# Mutating a minibinder against Wohlfahrtiimonas quercetin 2,3-dioxygenase

The target is quercetin 2,3-dioxygenase from Wohlfahrtiimonas, possibly just one domain of it. The binding site combines strands bearing arginines and histidines, neighboring loops with exposed aromatic residues, and a C-terminal tail rich in isoleucine and proline.

Target sequence: MKTNMVYRANEYNVCERGNYRSHRFFSYGGFYDADRTQFGTLRLLNNNFFTGPGRFGQQHHSDLEVIIMPLNGEIEYTDSRAHRSIVKKEEVLVVSAGTGLSYAINSVNPKEEVNYLKIWVMPRRRGLTPRHQVCAVDTDMFANRFHYFVAPDNVISKDRAVIHQDAWIAASEVDPKKKITYTKKDAKNGVFIRVCYGDIKVRDHVLSEGDCIAFDDKQDIKIEGITQNRFVLLELPMNVTLYDSEDSITIPPKM

The starting binder, 65 residues with three helices: MKEEFIEKMLEILKEAYKEGDEEELKYAFNVLMLPRVLSKEAIKKSYEAQEEFKKETGVDFDDYI

Modelled complex:
């Protein structure tokens, strides 16, 4: 993935099947782009839409951090450990698959289109304990600041979802003509930005709904609001060599 | 990423296809398509192997994701 370059919303790979549509940024399934396999520990960014009654087949994961953010409508999470949770707009779901976890996502109201963002982050270690968490996201805290709602497991916070990686997820809404600046928590980290709605300027680039940009340099990131907007920002480690050297793979058991 | 993982997953996928087992195909695709701990090189090799399988069988991977 190239840094300091805008990836436009219409450059996503689109997969449509029945009442389901996925806009895929990173290589996944039948989609492959050598420039978009990952951004450090960020592995997947899918913008998903579906309507009507339906269950995605159970997904079996291990050693993966999954973040799910409803953008419109509500979803039901169910998993192989008999957990069930409703995830509303203005909530976040984090699933840590660890040693192995299967889950499914369903619509709560089958007459409404559900829109959710799905993100995969590589965990810090293999073989962690499977878990999930649903947290409220206080969207009133987005105004002209970076509000973190996902944080590393070594940071104690009651108001944030925990992730098993040195990764941070924030959202912001920057008033038109107002400027804020992002400073990385670690100089070795990369920053990935996706616009949810409206228009912003990131350094010298104008971004609109669905557009993405990433940075791995040491410079602060100036952000200016153009129209009423919201964006998400991920800061995460760029080093993935742990997975290259310890690729002893256990084939997961069937469901 | 070792070539051994991709080869093992391909054998599972081929066996599921040969037996006409739709649920086994879904499982095999889910496992093979999981980017868990795959390196950039392993992701490329996995995609190439899947494309060869699609050419041989006509099976669309995106029906199983």
């Amino acid at each position: 993935m190239k840094t300091n370059m805008v990836y436009r919303a219409n450059e996503y790979n689109v997969c449509e099947r029945g009442n389901y549509r996925s806009h895929r940024f990173f290589s996944y399934g039948g989609f492959y782009d050598a420039d978009r396999t990952q951004f450090g520990t960020l592995r997947l960014l899918n913008n998903n839409f579906f309507t009507g009654p339906g269950r995605f087949g159970q997904q079996h994961h291990s050693d993966l951090e999954v973040i799910i953010m409803p953008l419109n409508g509500e979803i039901e999470y169910t998993d192989s450990r008999a957990h069930r949770s409703i995830v509303k707009k203005e909530e976040v779901l984090v699933v840590s698959a660890g040693t192995g976890l299967s889950y499914a996502i369903n619509s709560v109201n089958p007459k409404e289109e559900v829109n959710y963002l799905k993100i995969w982050v590589m965990p810090r270690r293999r073989g962690l304990t499977p878990r999930h968490q649903v947290c409220a996201v206080d969207t009133d805290m987005f105004a002209n600041r970076f509000h973190y709602f996902v944080a590393p497991d070594n940071v104690i916070s009651k108001d944030r979802a925990v992730i098993h990686q040195d990764a941070w997820i924030a959202a912001s809404e920057v008033d038109p003509k107002k400027k804020i600046t992002y400073t990385k928590k670690d100089a070795k980290n990369g920053v990935f930005i996706r616009v949810c709605y409206g228009d912003i300027k990131v350094r010298d680039h104008v971004l609109s709904e669905g557009d993405c940009i990433a940075f791995d340099d040491k410079q602060d990131i100036k952000i200016e609001g153009i129209t009423q907007n919201r964006f998400v920002l991920l800061e995460l480690p760029m080093n993935v060599t742990l997975y290259d050297s310890e690729d002893s793979i256990t084939i997961p058991p069937k469901m | 990423m070792k070539e051994e993982f991709i080869e093992k997953m391909l054998e599972i996928l081929k066996e599921a296809y040969k037996e006409g087992d739709e649920e086994e195909l879904k499982y095999a695709f889910n496992v093979l398509m999981l980017p868990r701990v795959l390196s950039k090189e392993a992701i490329k090799k996995s995609y190439e192997a899947q494309e060869e399988f699609k050419k041989e069988t006509g099976v669309d991977f995106d029906d199983y994701i």

All the effects described here are calculated from the interfaces of predicted structures, so neither contacts nor outcomes are measured. Each mutant is built from and compared with the reference, meaning the best design so far. Mutations are always in the binder.

## R36S + I43V + K44D

Binder loop residue R36 hydrogen-bonds to target S62 and rests against P252. On helix 3, I43 contacts target Y32 and T37, and K44 lies against the same tyrosine.

The mutant ranks lower and is dropped. S36 bonds to the target backbone at S62 and D63, and D44 bonds to target Y32, but V43 hardly reaches the surface. The new polar contacts may not repay the lost packing.

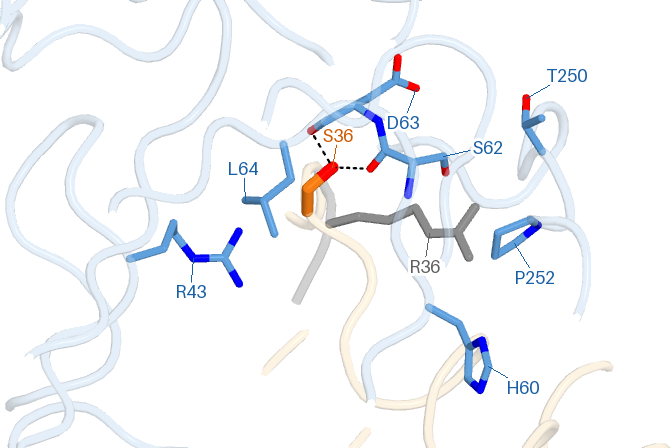
R36S near target R43, S62, D63 and P252, with the old side chain gray, the new one orange and target residues blue. The close-ups each come from a single predicted structure, whose polar contacts are dashed; only those that persist from model to model count as bonds in the text.

## N30S + K44N + D62N

N30, on helix 2, bonds to the backbone of target H60, while K44 touches target Y32. D62, in the binder's final loop, forms a salt bridge with target R24, bonds to the G30 backbone and contacts C15.

This mutant is far less likely to bind, by the model. It cannot be placed reliably, so there are no new contacts to interpret. Removing the charge opposite target R24 is a plausible cause, though the other mutations may contribute.

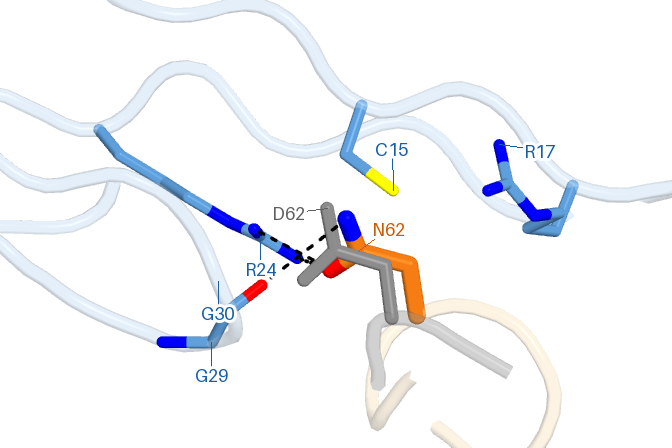
D62N with target C15, R17, R24 and G30.

## F5L + K40P

F5, on helix 1, sits against I249 in the target's tail. Binder loop residue K40 only grazes target A34, T37 and Q38.

The ranking is essentially unchanged, and the reference stays. L5 contacts target I249 and E246, and P40 meets target Y243, but binder N30 and R36 lose their hydrogen bonds to target H60 and S62. Gains and losses may cancel.

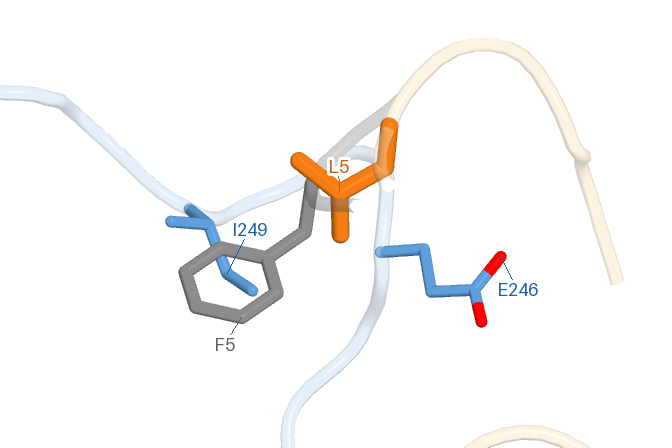
F5L beside target E246 and I249.

## R36Q + L38N

Both positions lie in the loop between helices 2 and 3. R36 contacts target S62 and P252, whereas L38 merely brushes target Q38 and M122.

The calculation favors this mutant, which becomes the reference. Q36 bonds to both the side chain and backbone of target S62 and packs against Y243 and I249. The N38 backbone bonds to target R43. Neutral glutamine may fit better near that arginine, and replacing leucine removes an underused hydrophobic group, but the two effects cannot be separated.

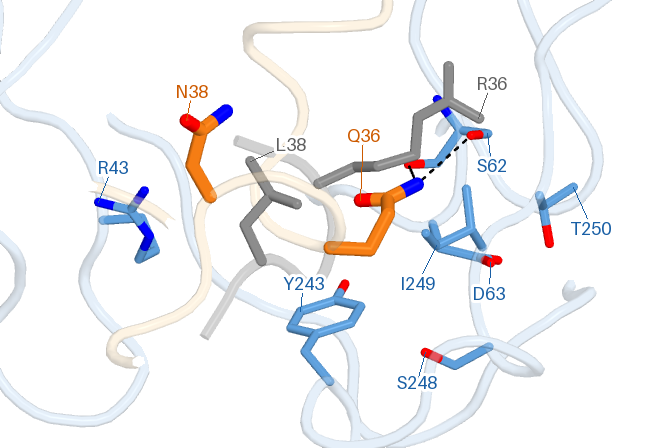
R36Q + L38N among target R43, S62, Y243 and I249.

## K44W + D62L

K44 leans on target Y32, and D62 engages target R24, G30 and C15.

The mutant is expected to be a much weaker binder, and its position on the target is uncertain. Leucine's side chain offers neither a salt bridge nor a hydrogen bond, which probably matters here, although the bulky tryptophan could also interfere.

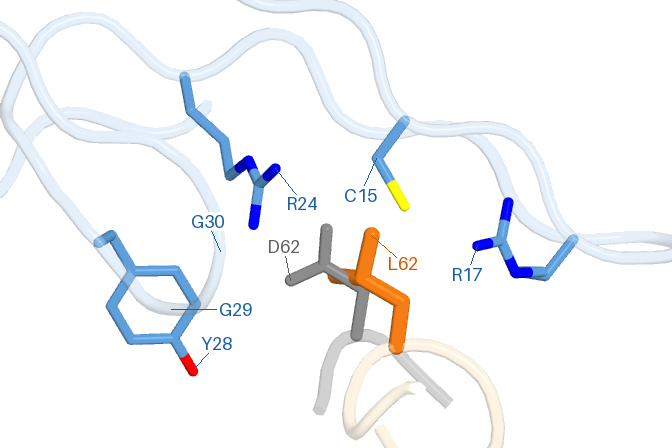
D62L with target C15, R17, R24 and G30.

## N30Q + K40E

N30 lies against target Q59 and H60 and bonds to the H60 backbone. K40 has only a glancing contact with target Q38.

The pair is disfavored by the calculation. Q30 keeps those interactions and adds a bond to the backbone of target Q58, while E40 remains peripheral. The contacts do not explain the decline, and an extra hydrogen bond clearly guarantees nothing.

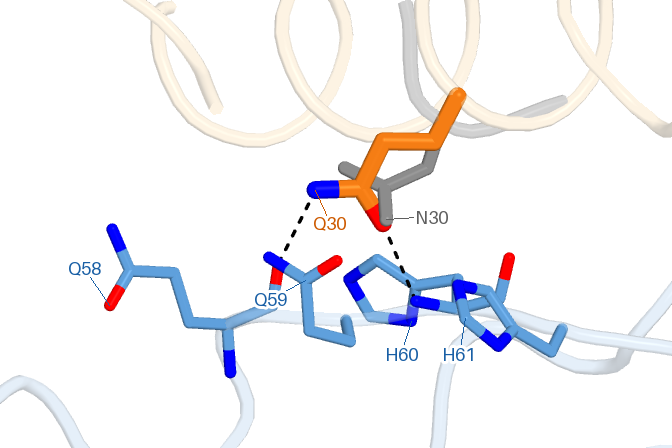
N30Q alongside target Q58, Q59, H60 and H61.

## N30T + K40T + I43Y

In the reference, N30 bonds to the backbone of target H60, K40 skims target Q38, and I43 rests on target Y32 and T37.

This mutant is predicted to bind more weakly. T40 bonds to target Q38 and Y43 to the backbone of target Y28, but T30 loses its hydrogen bond. Binder Y27 and Q36 also lose some packing against the tail, so the larger residue at 43 may be shifting the binder.

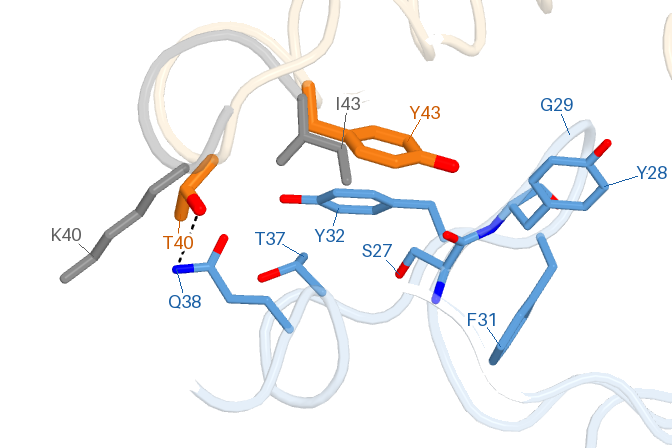
I43Y + K40T near target S27, Y28, Y32, T37 and Q38.

## F5W + Y27H + K40R

F5 covers target I249 and I251. Y27, on helix 2, packs against target H60, P252 and K254 and bonds to the P252 backbone. K40 scarcely meets target Q38.

The combination ranks below the reference. W5 loses target I251, H27 loses the backbone bond, and R40 stays at the margin. Binder K2 and N30 also lose hydrogen bonds. A poorer fit along the tail is one reasonable reading.

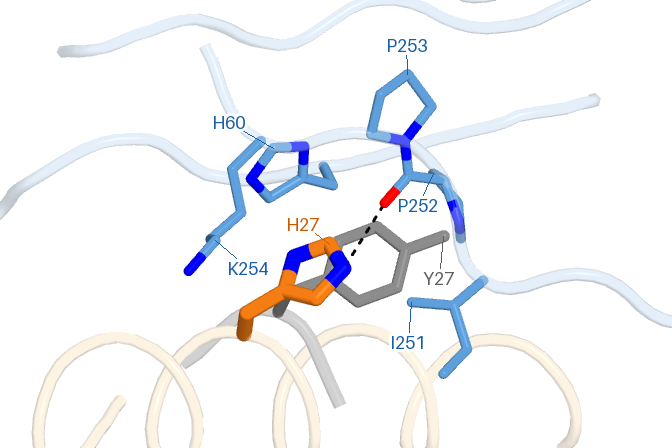
Y27H with target H60, P252 and K254.

## K26D + L34T + I43D

K26, on helix 2, makes only faint contact with target F56. Loop residue L34 sits against target H61 and P252, and I43 against target Y32 and T37.

By the model, this mutant is less likely to bind. T34 hydrogen-bonds to target H60 and H61, and D43 forms a salt bridge with target R43, while D26 contributes little contact. Polar groups must shed water to enter an interface, so these bonds may be worth less than the hydrophobic packing they replace.

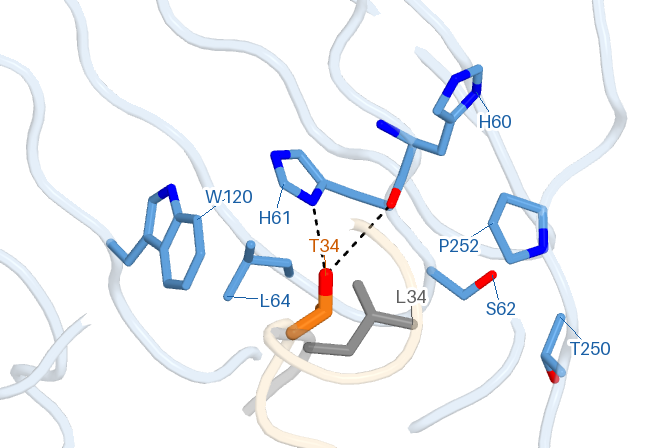
L34T among target H60, H61, W120 and P252.

## Y27H + E41I

Y27 spans target H60 and the tail. Binder loop residue E41 sits near target D244, another negative charge.

The mutant is expected to be a weaker binder. I41 removes the like-charge pairing but finds no lasting partner. H27 retains only target H60, and binder Q36 loses its bonds to target S62. Both mutants containing Y27H fall behind, suggesting that the smaller, more polar ring suits this spot poorly.

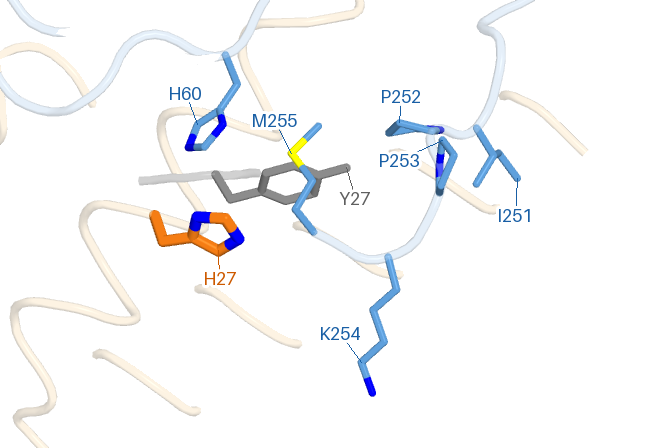
Y27H beside target H60 and residues I251 through M255.

## Y27F + K40P + F61Q

Y27 contacts target H60, P252 and K254, including a bond to the P252 backbone. K40 grazes target Q38, and F61, in the final loop, touches target G29.

This mutant is predicted to bind more tightly and becomes the reference, with R36Q + L38N retained. F27 gives up the hydrogen bond but adds packing against target I251. P40 settles against target Q38, Q61 bonds to the backbone of target G29, and the binder's I65 backbone gains a bond to target Y28. A hydrophobic ring may matter more than a hydroxyl at 27, and proline may stiffen its loop, but no mutation can take the credit alone.

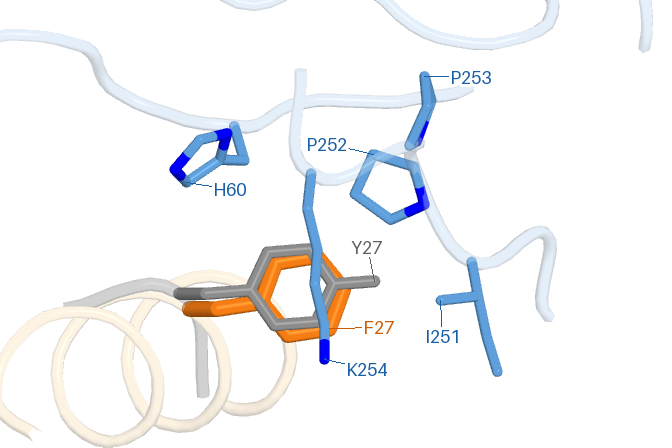
Y27F with target H60, I251, P252 and K254.

## Y47L + I65K

Y47, on helix 3, lies over target G30 and Y32. The binder's last residue, I65, contacts target Y28 through packing and a backbone hydrogen bond.

The calculation strongly disfavors this pair and yields no dependable binding geometry. Losing a broad ring, introducing charge at a hydrophobic contact, or both could undermine the hold on this target loop.

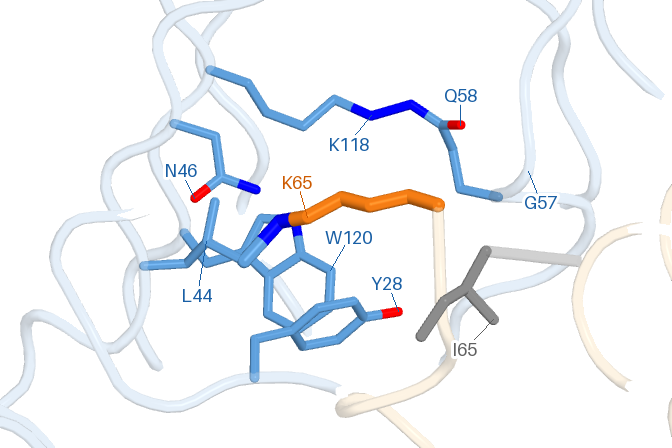
I65K near target Y28, Q58, K118 and W120.

## M1Y + F27W + D63W

The binder's N-terminal M1 touches target E246, and F27 fits against target H60 and the tail. Binder D63, in the final loop, forms a salt bridge with target R17.

The mutant ranks far lower, with no trustworthy placement. Lost charge pairing and crowding at position 27 are both possible causes.

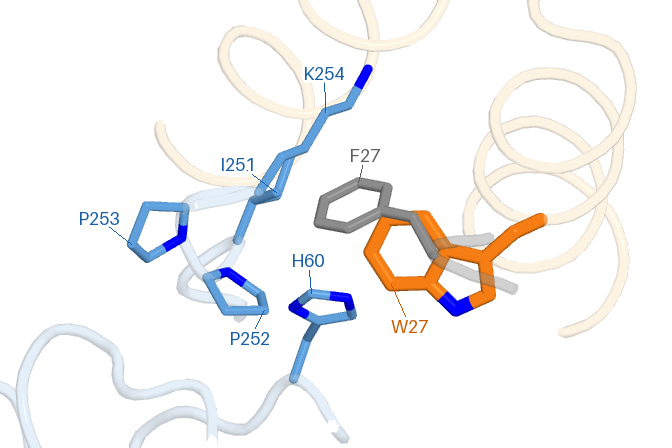
F27W, overlaid on the reference's pose, with target H60, I251, P252 and K254.

## F5W + E24G

F5 contacts target I249 and I251, while E24, on helix 2, forms a salt bridge with target K254.

Predicted binding is weaker. W5 keeps both isoleucine contacts, but G24 has no stable partner, and the contacts around target Y243 rearrange. Glycine removes the salt bridge and may loosen the helix. Tryptophan is also suspect, since both mutants carrying it at position 5 rank lower.

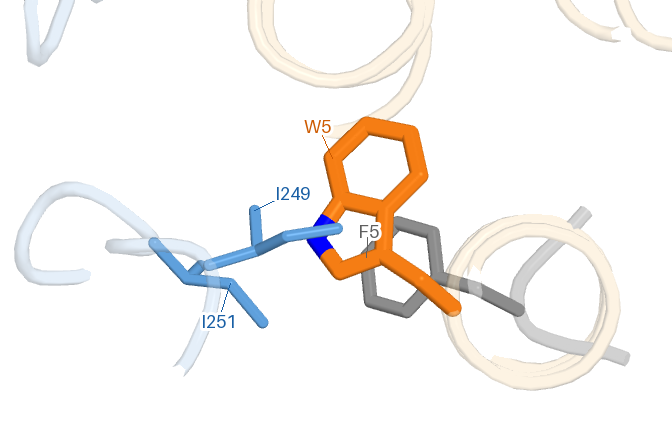
F5W beside target I249 and I251.

## E51R + D62A

E51, on helix 3, hardly touches target G30. D62 bonds to that residue's backbone, pairs with target R24 and contacts C15.

The model makes this mutant much less likely to bind and cannot settle on a pose. Asparagine, leucine and alanine at 62 all accompany large losses. None is tested alone, but the missing carboxylate is the simplest shared explanation.

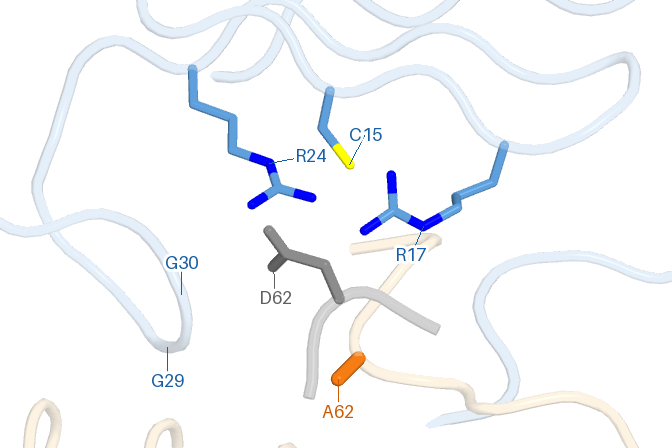
D62A with target C15, R17, R24 and G30.

## The final design and what the target wants

The best design carries Y27F + R36Q + L38N + K40P + F61Q. It ranks far higher than the start, and its interface is predicted with confidence.

Final sequence: MKEEFIEKMLEILKEAYKEGDEEELKFAFNVLMLPQVNSPEAIKKSYEAQEEFKKETGVDQDDYI

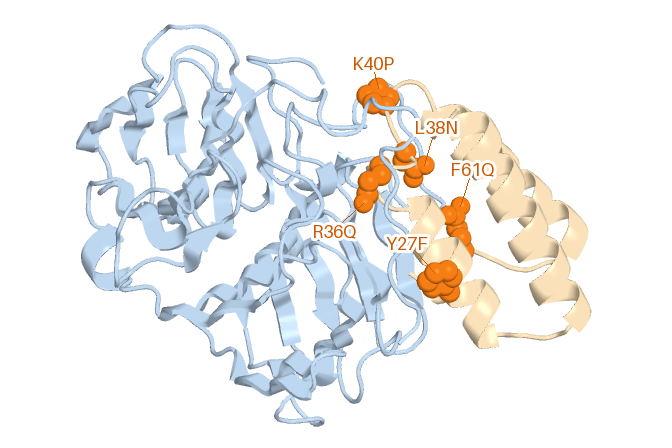
The whole final complex, with the target pale blue, the binder pale orange and side chains that differ from the start as orange spheres.

The predictions favor an acidic final loop on the binder, with D62 facing target R24, and D60 and D63 facing target R17. Along the target's tail they favor hydrophobic packing from binder F5, F27, V31 and L34, with E24 paired to target K254. Binder I43, Y47 and I65 supply nonpolar or aromatic surface to the target stretch from Y28 to T37.

Neutral amides suit the polar contacts: binder N30, Q36 and Q61 bond to the target backbone at H60, S62 and G29, respectively. In the binder's central loop, N38 meets target R43 through its backbone, and P40 rests on target Q38.

Because every mutant combines changes, the warnings about single positions are inferences. The predictions argue most consistently against removing the charge at binder position 62. They also disfavor mutants with histidine or tryptophan at 27, tryptophan at 5, replacements for N30 or I43, or polar groups in place of established hydrophobic contacts.